# Tuning a minibinder against a helix-turn-helix regulator

The target is a helix-turn-helix transcriptional regulator from Nocardiaceae, possibly a single domain of the full protein. Its binding site is mostly helical, with aromatic and aliphatic side chains alongside a few charged ones.

Target sequence: MSRPVRSAVQYLERNAGTRPTLTGAAAEAHLSPSRLTHLFTQEVGIPFRRYGLWVRLRAVAEHVAAGSDLTRAAVAAGFSDSAHLSRVFKRNFGLTPSALLGMTVDSDAWPTGGPTGADPA

The 80-residue starting minibinder: SNKELAILFLEFLEVALSKYPMSKEVEELLDQMKEVAREYIANKNPTEEDYKEAIKKLAKLFKKAFKLAKKEKKEAEESQ

The predicted pose of the binder on its target:
Amino acid sequence: MSRPVRSAVQYLERNAGTRPTLTGAAAEAHLSPSRLTHLFTQEVGIPFRRYGLWVRLRAVAEHVAAGSDLTRAAVAAGFSDSAHLSRVFKRNFGLTPSALLGMTVDSDAWPTGGPTGADPA
Amino acid sequence: SNKELAILFLEFLEVALSKYPMSKEVEELLDQMKEVAREYIANKNPTEEDYKEAIKKLAKLFKKAFKLAKKEKKEAEESQ
């Protein structure tokens, strides 16, 4: 794995909870965004956006394993709220994380107006 | 690709179980989950229905494993 791609991977992992961007990763790697996406897929074997999704979903799973509810896990993993997590999860896998884990959405969650900035990955 | 998503889904399920006791029963369910994913990945021309079926099988096995793992952890804590 080349040093630029390793820097992008570390950027994604370091910033799981802070909404990392392609532009930010490219800056860390000293590459254009276009060059980074090409090199990343070539060296990592999956697209940059897909790897970012993996890091965030892994973070959700880690928080759930540690006993967190889905609302806390979603926010800690860089989703805007549990609704955002549920939409991304269902889009990719066809079911919600609450249905999968046998959990209810935390009723203490802040009332939020619809989804914002949904990550298509 | 749907193969990448299936791998990602299996990873999510494994991590969700990672801090629970790994009894032989839970381990066997995890092995079945890995086999489901392996069979889907090995399919050279998977359809959307093949993907949906693989995810459904993984979810069903996981729900059994997760429920069992939580029960076993609670029983271990009560026996202390």

The binder meets the site with helices 1 and 3. Each round makes substitutions in the baseline, the best design so far. All structures and binding outcomes here are computed, and none is measured.

## Round 1: Lys63Gln

Binder Lys63, in helix 3, rests against target Leu100. If the binder carried Lys63Gln, would it bind more strongly?

Result: No, predicted binding stays about the same, and the baseline stands. Glutamine hydrogen-bonds to the backbone of target Ala99 and Leu100, perhaps only replacing bonds those groups would make with water.

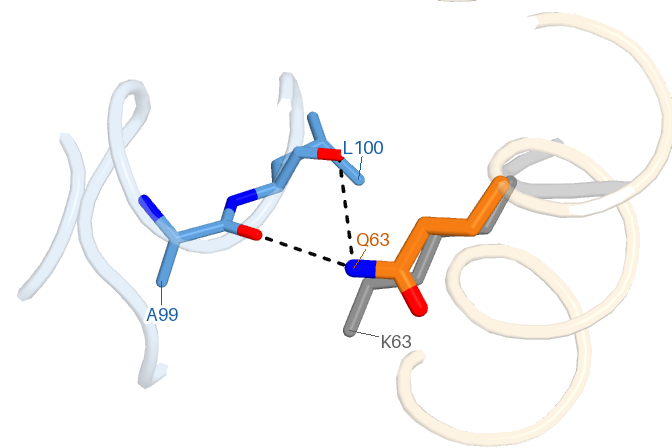
Lys63Gln beside target Ala99 and Leu100, with the old side chain gray, the new one orange and target residues blue. Dashes in these pictures mark polar contacts in a single prediction; some don't hold up in repeat predictions, and the text doesn't count them.

## Round 2: Glu4Asp

In helix 1, binder Glu4 touches target Ile46 and forms a salt bridge with target Arg50. Would Glu4Asp strengthen the grip?

Result: No, modelled binding stays roughly where it is, so Glu4 remains. The shorter aspartate hardly reaches either partner, but the backbone of binder Ser1 gains a hydrogen bond to target Arg50, which may compensate.

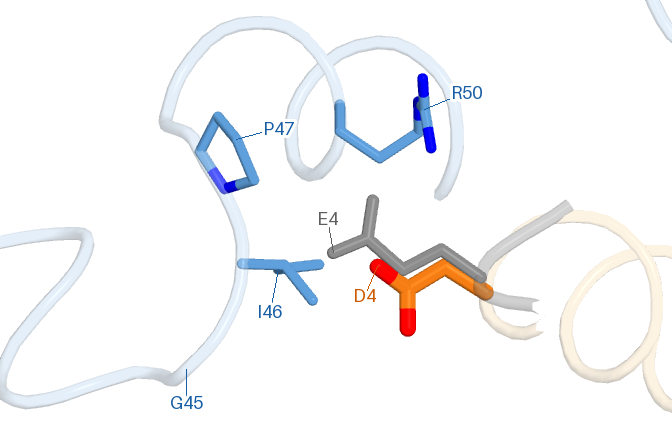
Glu4Asp with target Gly45, Ile46, Pro47 and Arg50.

## Round 3: Phe9His and Glu11Asn

On helix 1, binder Phe9 sits among target Phe89, Phe93, Leu95 and Leu100, while binder Glu11 touches target Trp54 and pairs with Arg58. Do Phe9His and Glu11Asn together hurt or help?

Result: They hurt predicted binding badly and are dropped. The variant has no reliable bound position. Adding polarity to a greasy patch and removing a salt bridge could each contribute.

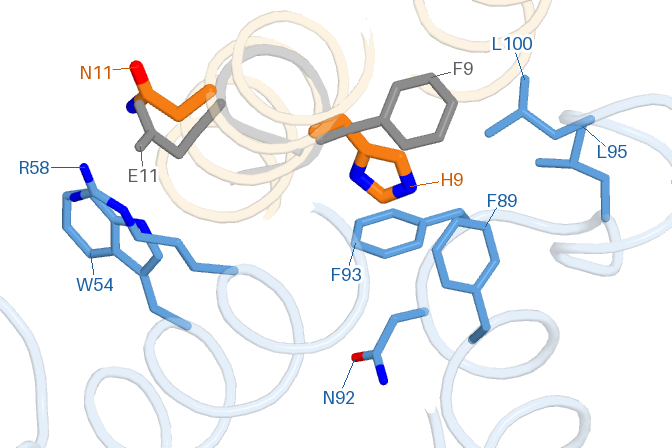
Phe9His and Glu11Asn, laid onto the baseline pose, near target Trp54, Arg58, Phe89 and Phe93.

## Round 4: Leu8Phe and Ala16Arg

Binder Leu8 contacts target Leu53, Trp54, Leu57 and Phe93. Further along helix 1, Ala16 grazes target Ala61 and Ala65. How would binding shift with Leu8Phe and Ala16Arg?

Result: It is predicted to weaken sharply, so neither is kept. Phe8 meets target Ile46 and Trp54, Arg16 reaches target Val64 and Leu101, and binder Glu4 loses its salt bridge. Extra bulk at either position may displace the helix.

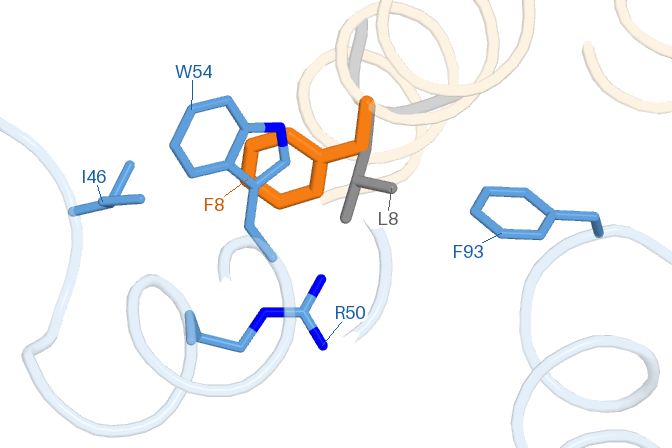
Leu8Phe with target Ile46, Arg50, Trp54 and Phe93, the old binder laid onto the new pose.

## Round 5: Ala16Ser

Binder Ala16 has only glancing contact with target Ala61 and Ala65. If the binder carried Ala16Ser, would binding get stronger?

Result: No, computed binding is about the same, and alanine stays. Serine skims those residues and target Leu101, probably too lightly to matter.

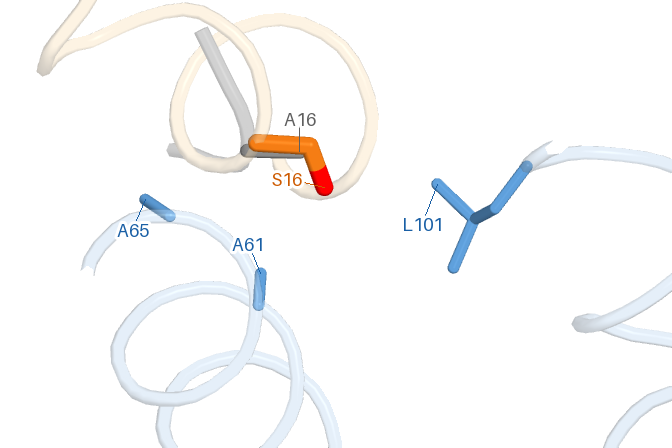
Ala16Ser with target Ala61, Ala65 and Leu101.

## Round 6: Phe9Glu and Lys63Phe

Binder Phe9 occupies the hydrophobic patch around target Phe89 and Phe93, and binder Lys63 leans on target Leu100. Would Phe9Glu with Lys63Phe tighten the grip?

Result: No, the predicted grip is far weaker, and the pair is discarded. No dependable pose emerges. Burying a charge at position 9 is a plausible cause, although its effect is not separated from that of Lys63Phe.

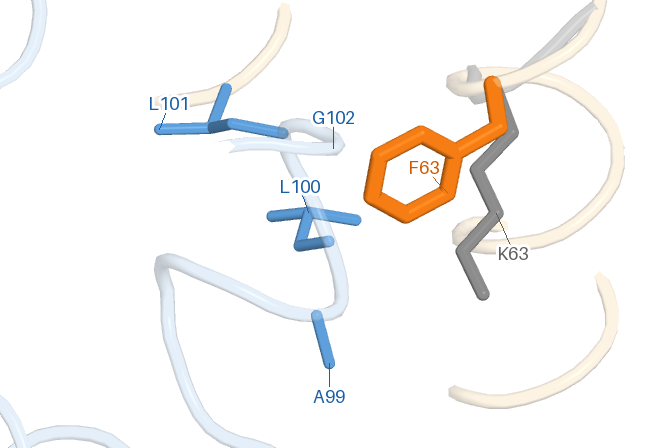
Lys63Phe, laid onto the baseline pose, with target Ala99, Leu100, Leu101 and Gly102.

## Round 7: Lys19Glu and Ala59Arg

Binder Lys19, in a loop, touches target Ala65, while Ala59 in helix 3 brushes target Leu95 and Leu100. Do Lys19Glu and Ala59Arg hurt or help?

Result: They hurt modelled binding severely, and the baseline holds. Glu19 still touches target Ala65, and Arg59 presses on target Leu95. However, binder Ile55 loses target Phe93 and binder Lys63 loses target Leu100. The long arginine may pry helix 3 away, though the charge reversal at position 19 could also matter.

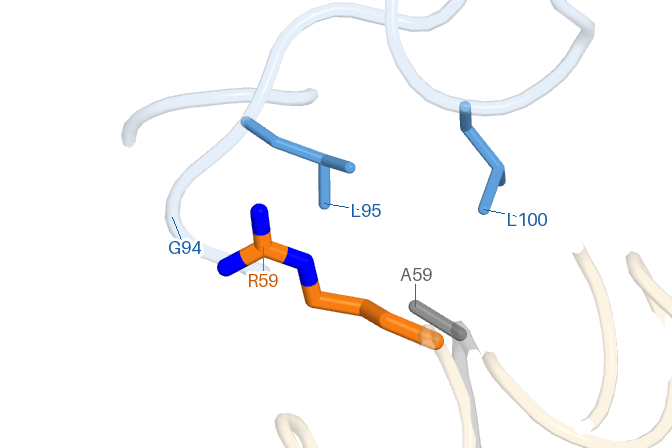
Ala59Arg with target Gly94, Leu95 and Leu100.

## Round 8: Glu11Asp and Val15Thr

In helix 1, binder Glu11 engages target Trp54 and Arg58, and binder Val15 lies against target Ala61 and Glu62. How would binding shift with Glu11Asp and Val15Thr?

Result: It is predicted to strengthen, and this variant becomes the baseline. Asp11 keeps the packing and salt bridge while adding a hydrogen bond to target Trp54. Thr15 keeps valine's contacts, with a similar shape and more polarity beside target Glu62. The new bond may explain the gain, but neither substitution is tested alone.

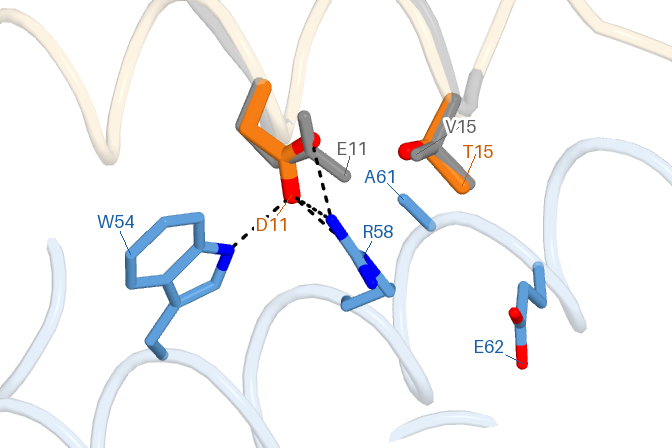
Glu11Asp and Val15Thr with target Trp54, Arg58, Ala61 and Glu62.

## Round 9: Phe12Met and Lys63Glu

Binder Phe12, in helix 1, nestles among target Leu57, Val60, Ala61, Phe89 and Leu100. Binder Lys63 also touches that last leucine. If the binder carried Phe12Met and Lys63Glu, would binding get stronger?

Result: No, it is expected to weaken greatly, so both are dropped. Met12 contacts target Leu57, Phe89 and Phe93, while Glu63 scarcely reaches target Leu100. Losing the ring's broad packing may be costly, and both substitutions reduce contact with Leu100, so the blame could be shared.

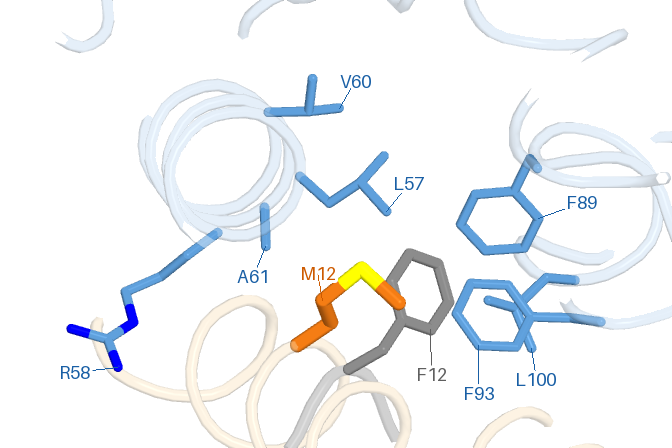
Phe12Met amid target Leu57, Val60, Ala61, Phe89, Phe93 and Leu100.

## Round 10: Lys63Gln

In the current baseline, binder Lys63 still rests on target Leu100. Would Lys63Gln strengthen the grip in this setting?

Result: No, predicted binding is roughly unchanged, and lysine stays. The hydrogen bonds to the backbone of target Ala99 and Leu100 reappear, again with no clear benefit.

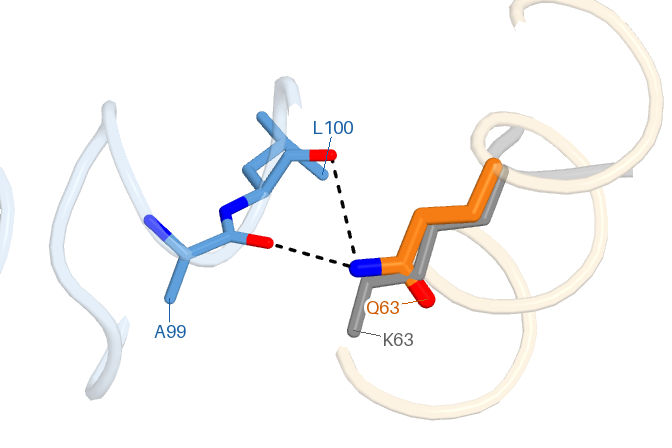
Lys63Gln with target Ala99 and Leu100.

## Round 11: Leu8Met

In this baseline, binder Leu8 on helix 1 packs only against target Trp54. Does Leu8Met hurt or help?

Result: It helps predicted binding and joins the baseline. Met8 contacts target Arg50, Leu53 and Trp54, and binder Ile7 now meets that tryptophan too. Methionine's flexible, unbranched chain probably follows this surface more closely than leucine can.

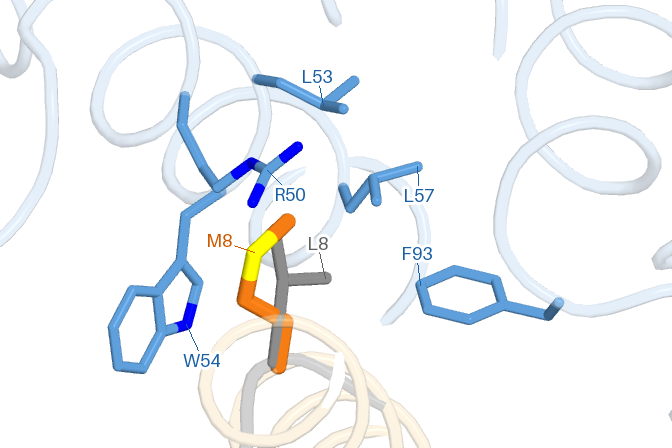
Leu8Met with target Arg50, Leu53, Trp54, Leu57 and Phe93.

## Round 12: Phe9Met

Binder Phe9 still contacts target Phe89, Phe93, Leu95 and Leu100. How would binding shift with Phe9Met?

Result: It is predicted to hardly move, and Phe9 remains. Methionine keeps all those partners except Leu95. Alongside the histidine and glutamate variants, this suggests that hydrophobicity matters more here than an aromatic ring.

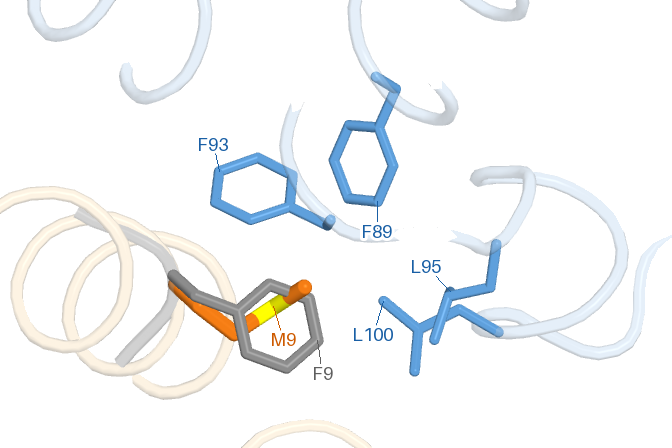
Phe9Met with target Phe89, Phe93, Leu95 and Leu100.

## Round 13: Phe66Tyr

Binder Phe66, in helix 3, lies against target Leu101. If the binder carried Phe66Tyr, would it bind more tightly?

Result: No, computed binding stays about level, leaving the baseline unchanged. Tyrosine makes the same contact, and its hydroxyl apparently adds little.

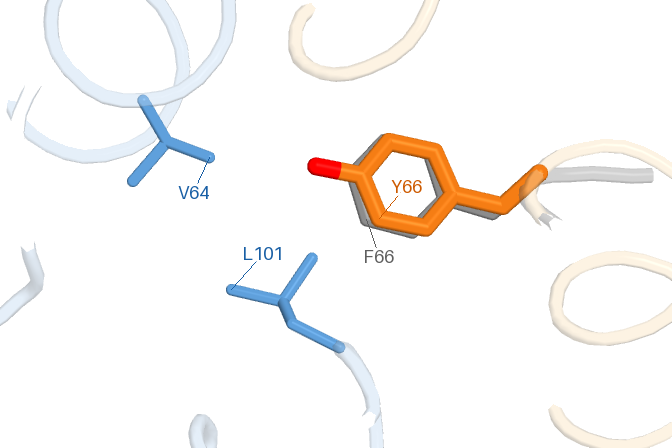
Phe66Tyr with target Val64 and Leu101.

## Round 14: Leu13Tyr

Binder Leu13, in helix 1, touches target Leu100. Would Leu13Tyr strengthen the grip?

Result: No, the modelled grip weakens drastically, and leucine stays. The variant cannot be placed reliably, so there are no contacts to explain the loss. Tyrosine may be too bulky or polar for this space.

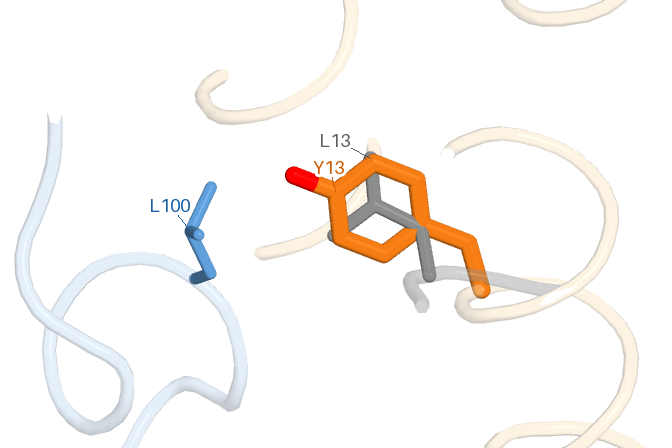
Leu13Tyr with target Leu100.

## Round 15: Phe66Trp

Binder Phe66 has target Leu101 as its packing partner. Does Phe66Trp hurt or help?

Result: Neither, by prediction, so Phe66 is retained. Tryptophan touches target Val64 and Leu101 and hydrogen-bonds to the latter's backbone. The position seems to accept different aromatic rings without rewarding extra contact.

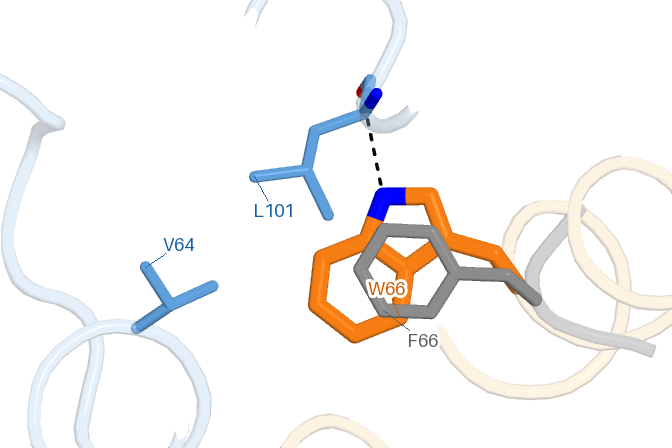
Phe66Trp with target Val64 and Leu101.

## Round 16: Thr15Trp

Binder Thr15 sits against target Ala61 and Glu62. How would binding shift with Thr15Trp?

Result: It is predicted to fall steeply, and threonine stays. Trp15 adds contact with target Arg58, and binder Met8 gains target Phe93. Meanwhile, binder Glu4, Leu5 and Ile7 lose their packing with target Ile46, Phe93 and Trp54, respectively. The large ring probably levers helix 1 out of position.

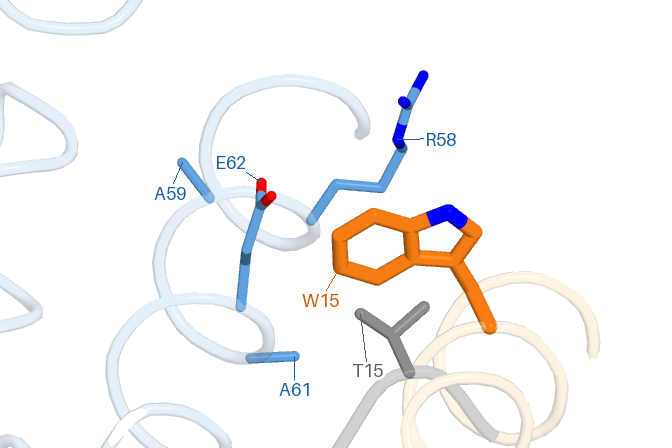
Thr15Trp with target Arg58, Ala59, Ala61 and Glu62.

## Round 17: Glu4Trp

Binder Glu4 touches target Ile46 and pairs with target Arg50. If the binder carried Glu4Trp, would binding get stronger?

Result: No, it is expected to stay about the same, and the baseline holds. Trp4 lies against target Ile46 and Trp54, but the salt bridge disappears and binder Leu5 loses target Arg50. The gains and losses may cancel.

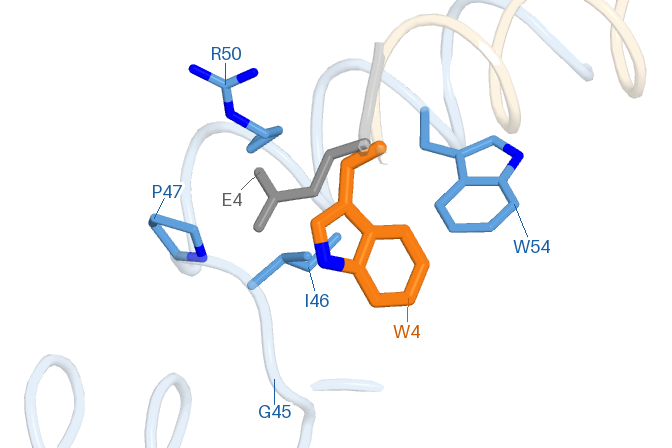
Glu4Trp with target Ile46, Pro47, Arg50 and Trp54.

## Round 18: Ser1Asp and Lys63Gln

Binder Ser1, in the opening loop, just reaches target Arg50, and binder Lys63 rests on target Leu100. Would Ser1Asp with Lys63Gln strengthen the grip?

Result: No, predicted binding stays roughly where it is, and neither is adopted. Asp1 only grazes target Arg50 despite their opposite charges, while Gln63 repeats its hydrogen bonds to the backbone of target Ala99 and Leu100.

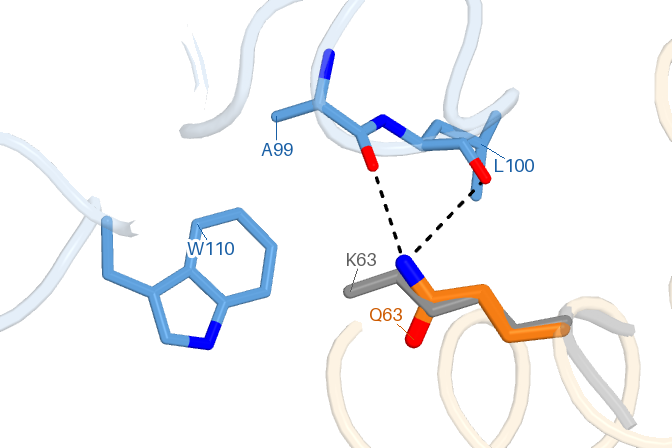
Lys63Gln with target Ala99, Leu100 and Trp110.

## The final design

The best design overall carries Leu8Met, Glu11Asp and Val15Thr. It is predicted to bind better than the starting design, and its interface is modelled with confidence.

Final sequence: SNKELAIMFLDFLETALSKYPMSKEVEELLDQMKEVAREYIANKNPTEEDYKEAIKKLAKLFKKAFKLAKKEKKEAEESQ

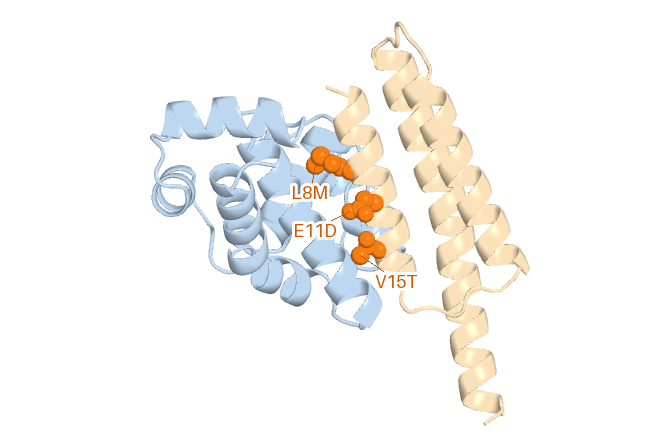
The final complex, with the target pale blue, the binder pale orange and the side chains changed by Leu8Met, Glu11Asp and Val15Thr as orange spheres.

## What this target wants from a binder

The predictions favor a hydrophobic face on helix 1, with binder Leu5, Phe9, Phe12 and Leu13 covering the surface around target Leu57, Phe89, Phe93 and Leu100. Position 9 accepts phenylalanine or methionine, while Phe12 and Leu13 look best left alone. Helix 3 adds packing through binder Ile55, Phe62 and Phe66, and its Tyr51 hydrogen-bonds to the backbone of target Asn92.

Around target Trp54, the predictions favor flexible methionine at binder position 8. They also favor a short acid at 11, linking target Trp54 and Arg58, together with compact threonine at 15.

They argue against big rings at binder positions 13 and 15. Polar residues at 9, phenylalanine at 8 and arginine at 16 or 59 also look risky, though that evidence comes only from paired substitutions. At positions 4, 63 and 66, several substitutions make new contacts without improving predicted binding, so an added contact is not by itself a reason to keep a change.